# Side-chain swaps in a minibinder against an RNA 2',3'-cyclic phosphodiesterase

The target, an RNA 2',3'-cyclic phosphodiesterase from Planctomycetota: MSRTRTFVAVDVSDGVRSRAARLITHLRSEIKVSWVAPANMHITLKFLGDQTDEAVAAICRAVQEGAAAVDPFEFTCQGAGAFPDIRRPRTLWVGVTEGLEEFRQLHAAVDAALARQRFPQDRQQFRPHLTIGRVRAAGPQAQSLGEALNAYQDFDAGSTVVDEVIVYASELAPSGPTYEVLARAPLGA

The starting binder, 64 residues long: MSDEEFWKKTKEFLKDYMDEFKKFYKEFKKEEPDYTLREIAEEFLTQLFDDFGEEEEFAELLSQ

Predicted complex (target, then binder):
């Protein structure tokens, strides 16, 4: 039986995509990085892993319930950073500064709705971020990239109005994952 | 980290996704023929852990 790797996310605005793409051009270097295409940029609310078709249907219904419980809001993507940390950058991201409380409320509503459909609740703190790139395994030493990121700790990628939550399917590919929309769930319905 | 240490830490994760990894490897090798098996496995697992919300944990695992 085939399975669909499923996650729940919000898209970022076209303005955020453009400004993040601009940051990427400033960060390009000898370091090999798999940069995220602007069209793939998003902020994940919940990772659900491999799911059957029946489970996907339940996920979509739950996400619709959770999203409907939260009014649309605005958030700001700001500040470049890295996982595990800026000195050892492997995953490069832009953080979220304004709208964090509303984002946490949306995450909690979606997580709770999924829990009512028997999907496990997140045990880890919700830490919204916009992934912009991943350092490749064969690349040169990444220390200078961390120094470049440090110059962008106050980088302002701009704002997004969140009016829907999206359920995505993910398939891995060498150039980065490909995503398919499984459902769109309006906020404040 | 050494190749031996890498495989010790990661082999159980790859085992559960071996068919998907084989497809990924084949496609990756076409585009990046100079990458080793270990390097392609690391790229695959990085994307996979990101899809499970464990990108930070995996990045930490690989950073010694």
């Amino acid at each position: 039986m085939s399975r669909t790797r499923t996650f729940v996310a919000v898209d970022v605005s076209d303005g955020v995509r453009s400004r993040a793409a601009r940051l990427i051009t400033h960060l390009r270097s000898e370091i090999k990085v798999s940069w995220v295409a602007p069209a793939n940029m998003h902020i994940t609310l919940k990772f659900l892993g491999d799911q059957t078709d029946e489970a996907v249907a339940a996920i979509c219904r739950a996400v619709q319930e959770g999203a409907a419980a939260v009014d649309p809001f605005e958030f700001t993507c700001q500040g470049a950073g890295a996982f595990p940390d800026i000195r050892r950058p492997r995953t490069l991201w832009v953080g979220v500064t304004e709208g964090l409380e509303e984002f946490r409320q949306l995450h909690a509503a979606v997580d709770a709705a999924l829990a009512r459909q028997r999907f496990p609740q997140d045990r880890q703190q919700f830490r919204p971020h916009l992934t912009i790139g991943r350092v490749r395994a064969a690349g040169p030493q990444a220390q200078s990239l961390g120094e470049a990121l440090n110059a962008y700790q106050d980088f302002d990628a701009g704002s997004t109005v969140v009016d829907e939550v999206i359920v995505y399917a993910s398939e891995l590919a060498p150039s980065g994952p490909t995503y398919e929309v499984l459902a769109r769930a309006p906020l404040g319905a | 980290m050494s190749d031996e240490e890498f495989w010790k830490k990661t082999k159980e994760f790859l085992k559960d996704y071996m068919d998907e990894f084989k497809k990924f490897y084949k496609e990756f090798k076409k585009e990046e023929p100079d990458y080793t098996l270990r390097e392609i496995a690391e790229e695959f697992l990085t994307q996979l852990f990101d899809d499970f919300g464990e990108e930070e944990e995996f990045a930490e695992l690989l950073s010694q």

The binder lays three helices against a surface of strands and loops. Helix 1 meets target R5 and the L172–P174 loop, helix 2 runs past that loop and target R134, and helix 3 lies by target F83, R88 and R90. Binding was never measured, and every structure and outcome here is a computed prediction. Each variant is compared with the baseline, the best design up to that point.

## Helix 3 and the approach to helix 2

The first variant combines A59K and L62F in helix 3. Binder A59 rests against target F83 and R90, and L62 against R90. Predicted affinity following these swaps turns out lower. The variant cannot be placed reliably on the target. A lysine near R90 or the added bulk could be responsible, and the baseline stays.

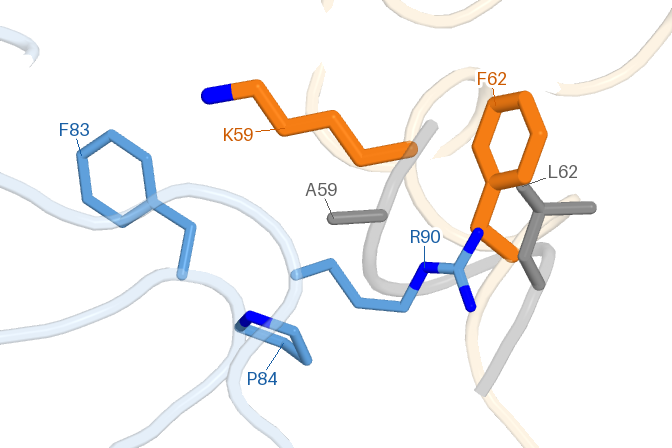
A59K and L62F, overlaid on the earlier design's pose near target F83, P84 and R90, with old side chains gray, new ones orange and target residues blue. The close-ups each come from a single predicted structure, whose polar contacts are dashed; some don't hold up in repeat predictions, and the text doesn't count them.

The next pairs Y35V with F44P. Binder Y35, in a loop, touches target A138, while F44 in helix 2 touches target L172. The binder is now predicted to bind less readily. Its position on the target is again uncertain. Proline may disrupt helix 2, although the lost tyrosine could also matter, and neither swap is kept.

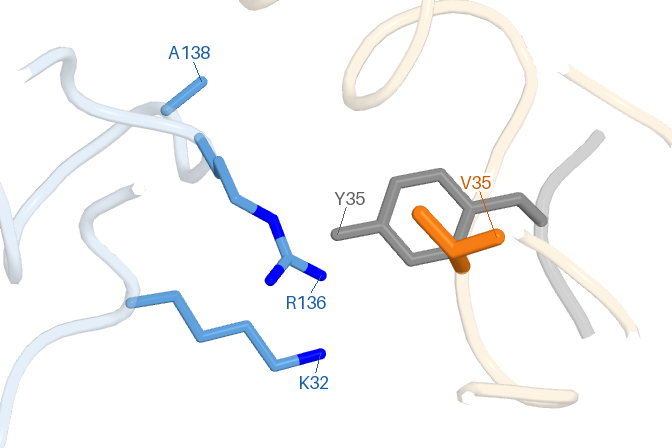
Y35V near target K32, R136 and A138.

E54R reverses the charge of a helix 3 residue that has no lasting contact with the target. The net prediction is improved binding, and this becomes the baseline. R54 makes no lasting contact either. Elsewhere, binder L48 and F52 gain contact with target R5, while E55 and A59 leave target F83 and E39 leaves A137. The contacts offer no clear explanation, though an arginine might ease repulsion within this acidic stretch of the binder.

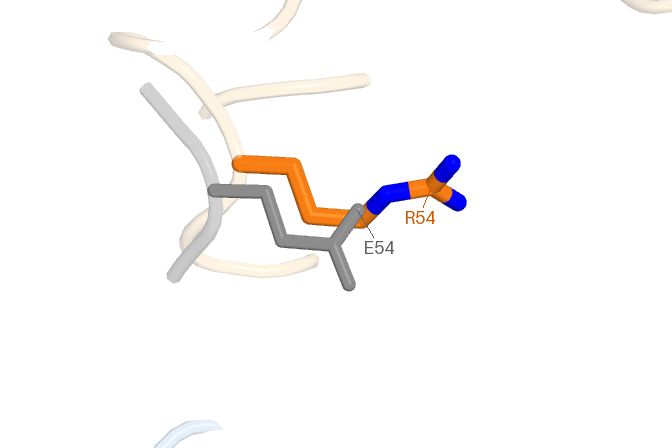
E54R, with no target residue near enough to be drawn.

A59P changes the binder alanine that now touches target R90. The variant is expected to be less able to bind and is dropped. No dependable binding position emerges. Proline lacks the backbone NH that a helix uses for hydrogen bonding, so it probably distorts helix 3.

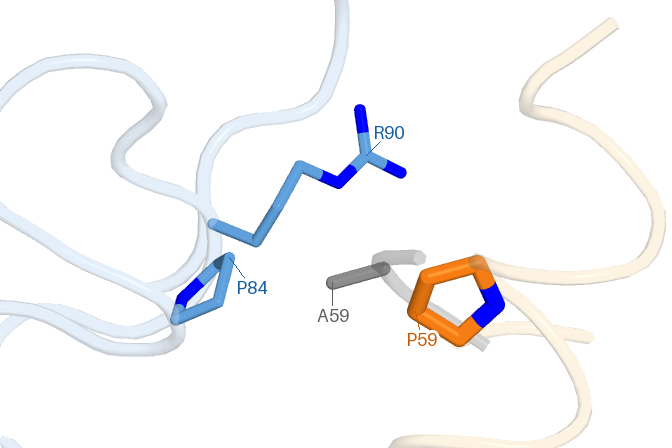
A59P near target P84 and R90.

## Helix 2 and the target's strands

L48I and D51S come together. Binder L48 touches target R5 and L172, and D51 forms a salt bridge with R5 and a hydrogen bond with target S170. Modelled affinity following the pair is lower, so the baseline stands. I48 retains only L172, and S51 touches R5 without either polar bond. Those losses may contribute, but the effects of the two swaps cannot be separated.

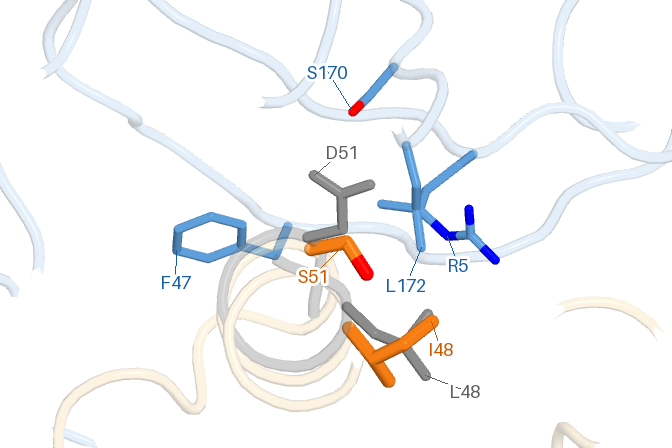
D51S and L48I near target R5, F47, S170 and L172.

T46G and E55D both shorten a binder side chain. T46 only grazes target R134, and E55 lies against target T91. With both swaps, the binder is predicted to bind more readily, and they enter the baseline. G46 still just brushes R134, whereas D55 touches target F83, T91 and H129 and hydrogen-bonds to H129 and T131. Binder E43 also gains a salt bridge with R134. The shorter acid appears to suit this polar patch, although glycine may help by making room.

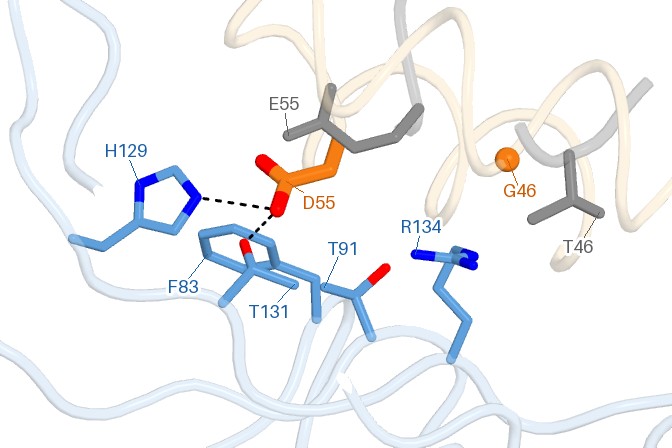
E55D and T46G near target F83, T91, H129, T131 and R134.

D50S and D51H remove neighboring acids. Binder D50 forms a salt bridge with target R134, while D51 now lies against target F7 and F47 and hydrogen-bonds to S170 and Y179. The computed result is much poorer binding, and the pair is discarded. S50 has no persistent contact. H51 touches target R5 and keeps F47 and the S170 bond, but loses F7 and Y179. The missing salt bridge is a plausible cause, as is a poor fit of the histidine ring.

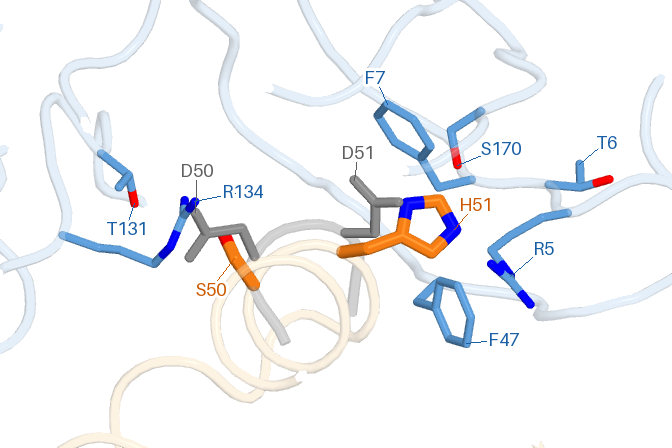
D51H and D50S near target R5, F7, F47, T131, R134 and S170.

D50E and D51I replace the same aspartates, with the same starting contacts. This variant is predicted to be about as able to bind as the baseline, which remains in place. E50 preserves the R134 salt bridge and touches target T131. I51 gives up the hydrogen bonds but sits against target F7, F47, P177 and Y179. Keeping a charge at 50 may matter more than keeping one at 51, where the aromatic surroundings can suit a hydrophobic group.

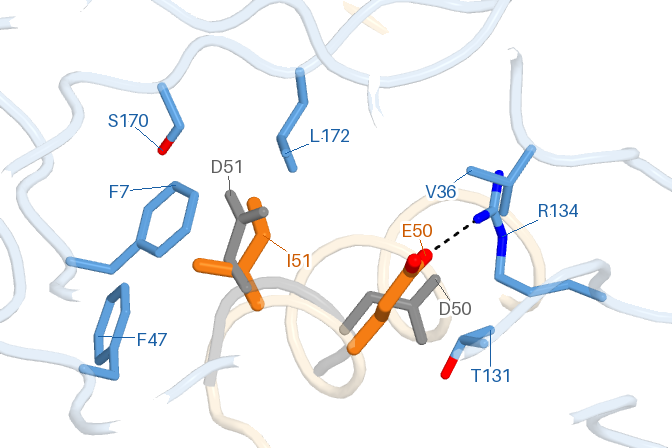
D51I and D50E near target F7, F47, T131, R134, S170 and L172.

## The C-terminal contacts

E56F and S63F put aromatic rings on helix 3. Binder E56 touches target F83 and forms a salt bridge with R127, and S63 touches target P84. Predicted affinity following the swaps is far lower, and neither is retained. F56 still meets F83 and R127 but cannot form the salt bridge, while F63 spreads across P84, R88 and R90. Nonpolar bulk seems a poor substitute for polar groups at this arginine-rich edge.

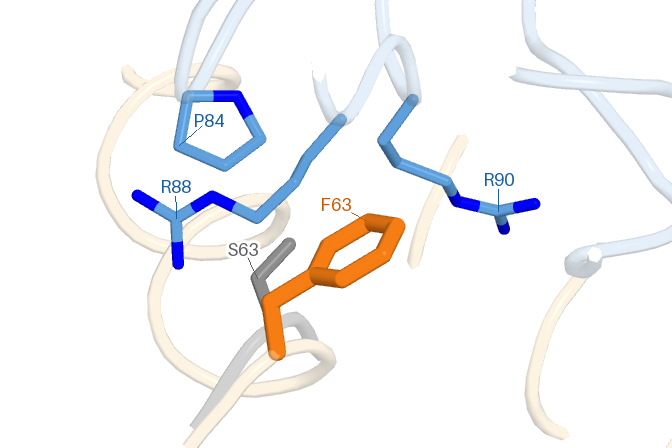
S63F near target P84, R88 and R90.

F52M is combined with S63N. Binder F52, in helix 2, lies against target F47, and S63 against P84. The binder is now expected to bind much more readily, making this the baseline. M52 and N63 keep those same partners. Binder D51 gains a backbone hydrogen bond with target T44, and L48 leaves target L172. Flexible methionine may let helix 2 settle more closely, but the contacts explain little of so large a gain, and neither swap can be credited alone.

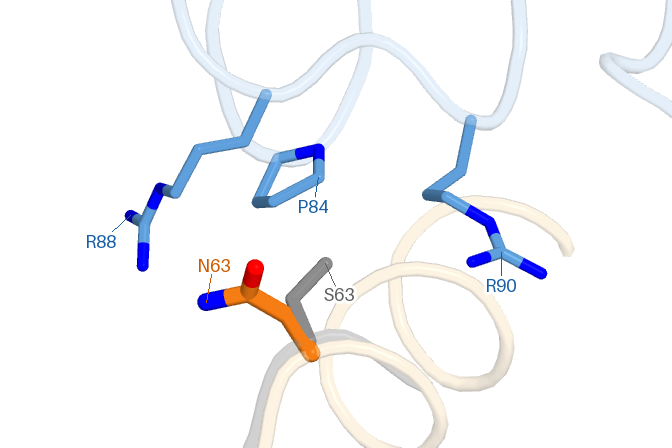
S63N near target P84, R88 and R90.

## The L172–P174 loop and the F47 and P84 contacts

F44M replaces the helix 2 ring that touches target L172. On balance, predicted binding is essentially unaffected, and the baseline keeps F44. M44 also touches L172, which suggests that a hydrophobic side chain here need not be aromatic.

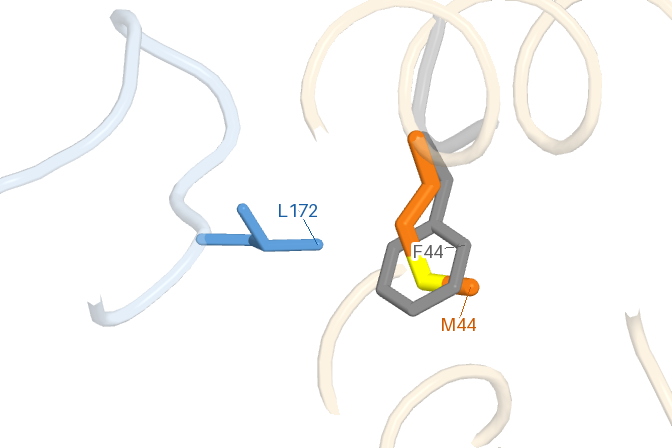
F44M beside target L172.

F24M and F28V replace rings in helix 1. Binder F24 covers target L172, A173 and P174, and F28 touches R136 and P174. The variant is modelled as about equally able to bind and is not adopted. M24 keeps all its predecessor's partners, while V28 keeps only P174. Binder E20 gains a hydrogen bond to the L172 backbone, and E32 a salt bridge with R136. The loop appears to accept several nonpolar shapes.

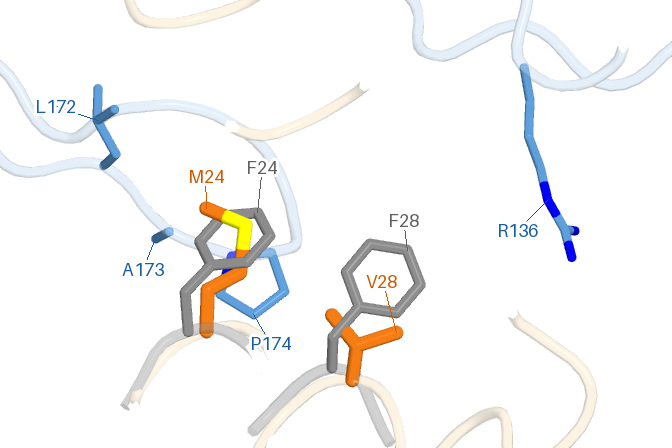
F24M and F28V near target R136, L172, A173 and P174.

M52L and N63D alter the binder residues touching target F47 and P84, respectively. Computed affinity following this pair is far lower, so M52 and N63 stay. L52 only skims target R5, F47 and G49, and D63 leaves P84 for a salt bridge with R88. Binder D50 also loses its hydrogen bond to target T131. Branched leucine may fit less well than methionine, or the acid may pull helix 3 aside. The new salt bridge is evidently not enough to compensate.

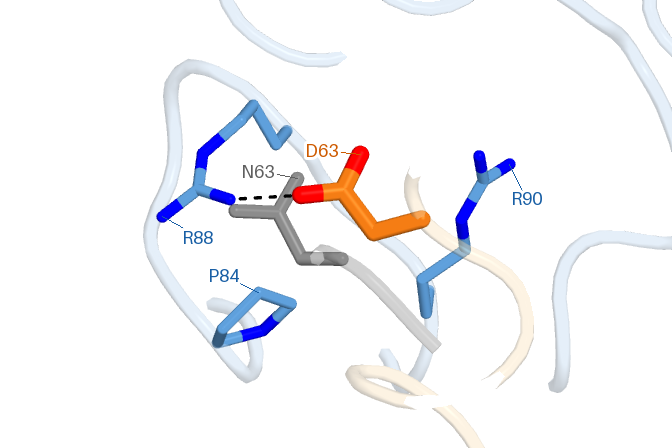
N63D near target P84, R88 and R90.

F28M changes just the binder ring that meets target R136 and P174. The binder is predicted to bind much as before, and the baseline is unchanged. M28 holds P174 and loses R136. As with valine, the ring's contact with R136 appears dispensable.

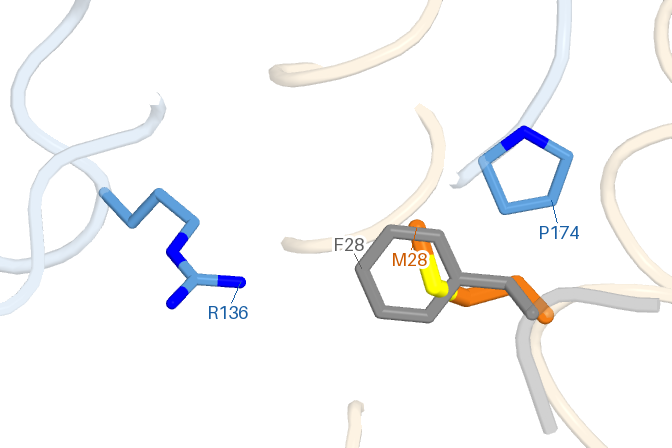
F28M near target R136 and P174.

## Helix 2 and the end of helix 1

D51I now appears alone. Binder D51 touches target F7 and F47, hydrogen-bonds to S170 and Y179, and has a backbone bond with T44. Overall, modelled binding is about the same, and D51 stays. I51 keeps the backbone bond and lies against target R5, F7, F47 and Y179. Hydrophobic contact probably offsets the lost side-chain hydrogen bonds.

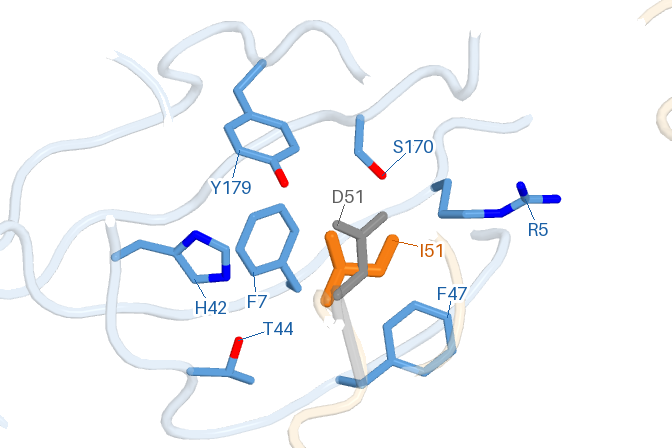
D51I near target R5, F7, H42, T44, F47, S170 and Y179.

E27V is paired with G46Y. Binder E27 touches target P174, and G46 lies at the fringe of target R134. The variant is expected to be far less able to bind and is set aside. V27 still touches P174, while Y46 presses against target R90 and R134. Binder Y17 and L48 lose target R5, and Y35 loses R136. The tyrosine may wedge helix 2 out of position, though a cost from E27V cannot be excluded.

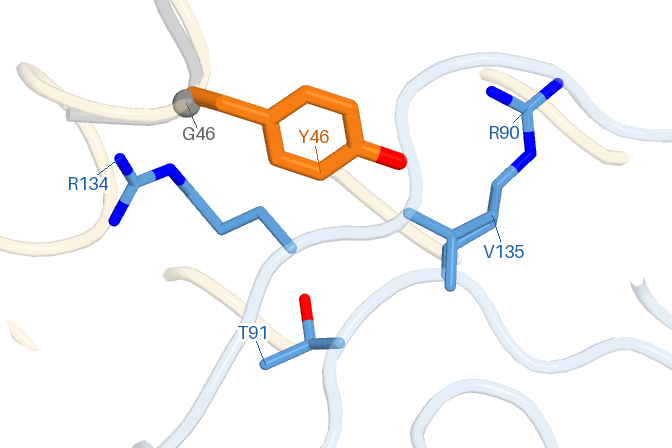
G46Y near target R90, T91, R134 and V135.

E43A removes a binder acid that hydrogen-bonds to target S34 and forms a salt bridge with R134. Predicted affinity following the swap is lower, and E43 is retained. A43 makes no sustained contact, and binder Y35 loses target R136. Because this swap is isolated, it gives fairly direct support for the value of the glutamate's polar bonds.

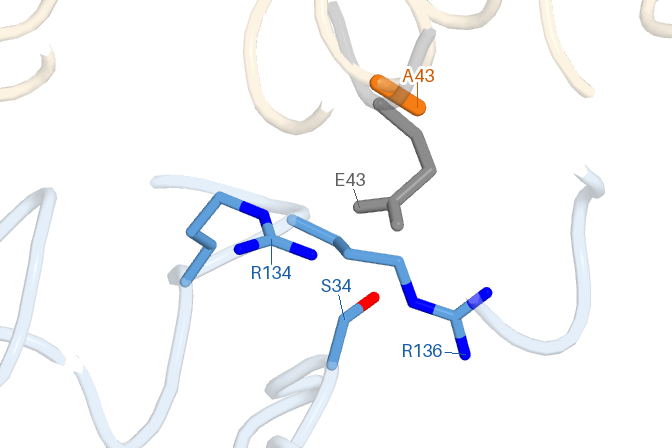
E43A near target S34, R134 and R136.

E31K reverses a charge at the end of helix 1, where the binder has no regular contact with the target. The binder is predicted to bind about as readily as before, so the baseline stands. K31 merely brushes target S175 and is probably too peripheral to matter.

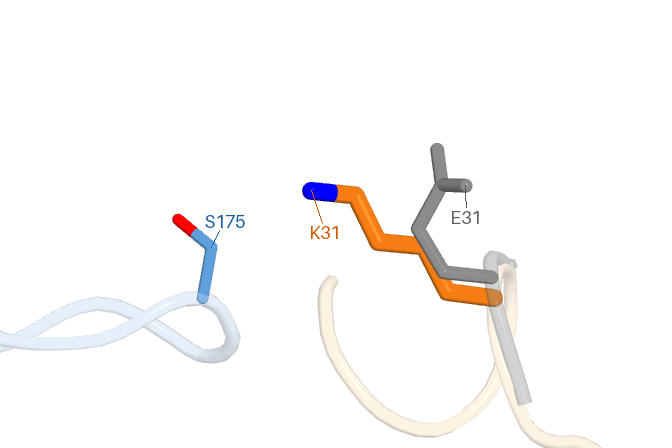
E31K near target S175.

## The whole interface

The best design carries T46G, F52M, E54R, E55D and S63N. It is predicted to bind far better than the starting binder, and its modelled interface is confident.

Its sequence: MSDEEFWKKTKEFLKDYMDEFKKFYKEFKKEEPDYTLREIAEEFLGQLFDDMGRDEEFAELLNQ

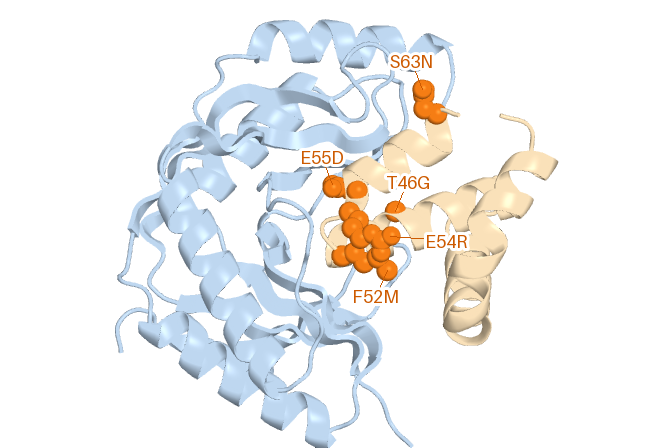
The final complex, with the target pale blue, the binder pale orange and the side chains that differ from the start as orange spheres.

The predictions favor acids facing the target's arginines and nearby polar groups. The clearest case is binder E43, against target S34 and R134. Evidence from paired swaps also supports aspartate or glutamate at 50 for R134, aspartate at 55 for H129 and T131, and glutamate at 56 for R127. Away from the target, arginine is favored over glutamate at 54.

Binder positions 24, 28 and 44 cover the target's L172–P174 loop, where methionine serves about as well as phenylalanine. Position 51, beside target F7, F47 and Y179, accepts either aspartate or isoleucine. The favored combination also has methionine at 52 against target F47, a neutral asparagine at 63 against P84, and small residues at 46 and 59.

The predictions argue against proline within the helices and against stripping the acids that face R134. Variants with new aromatic rings at 46, 56, 62 or 63 also fare worse, as does the one with leucine at 52 and aspartate at 63, although none of those swaps is tested alone.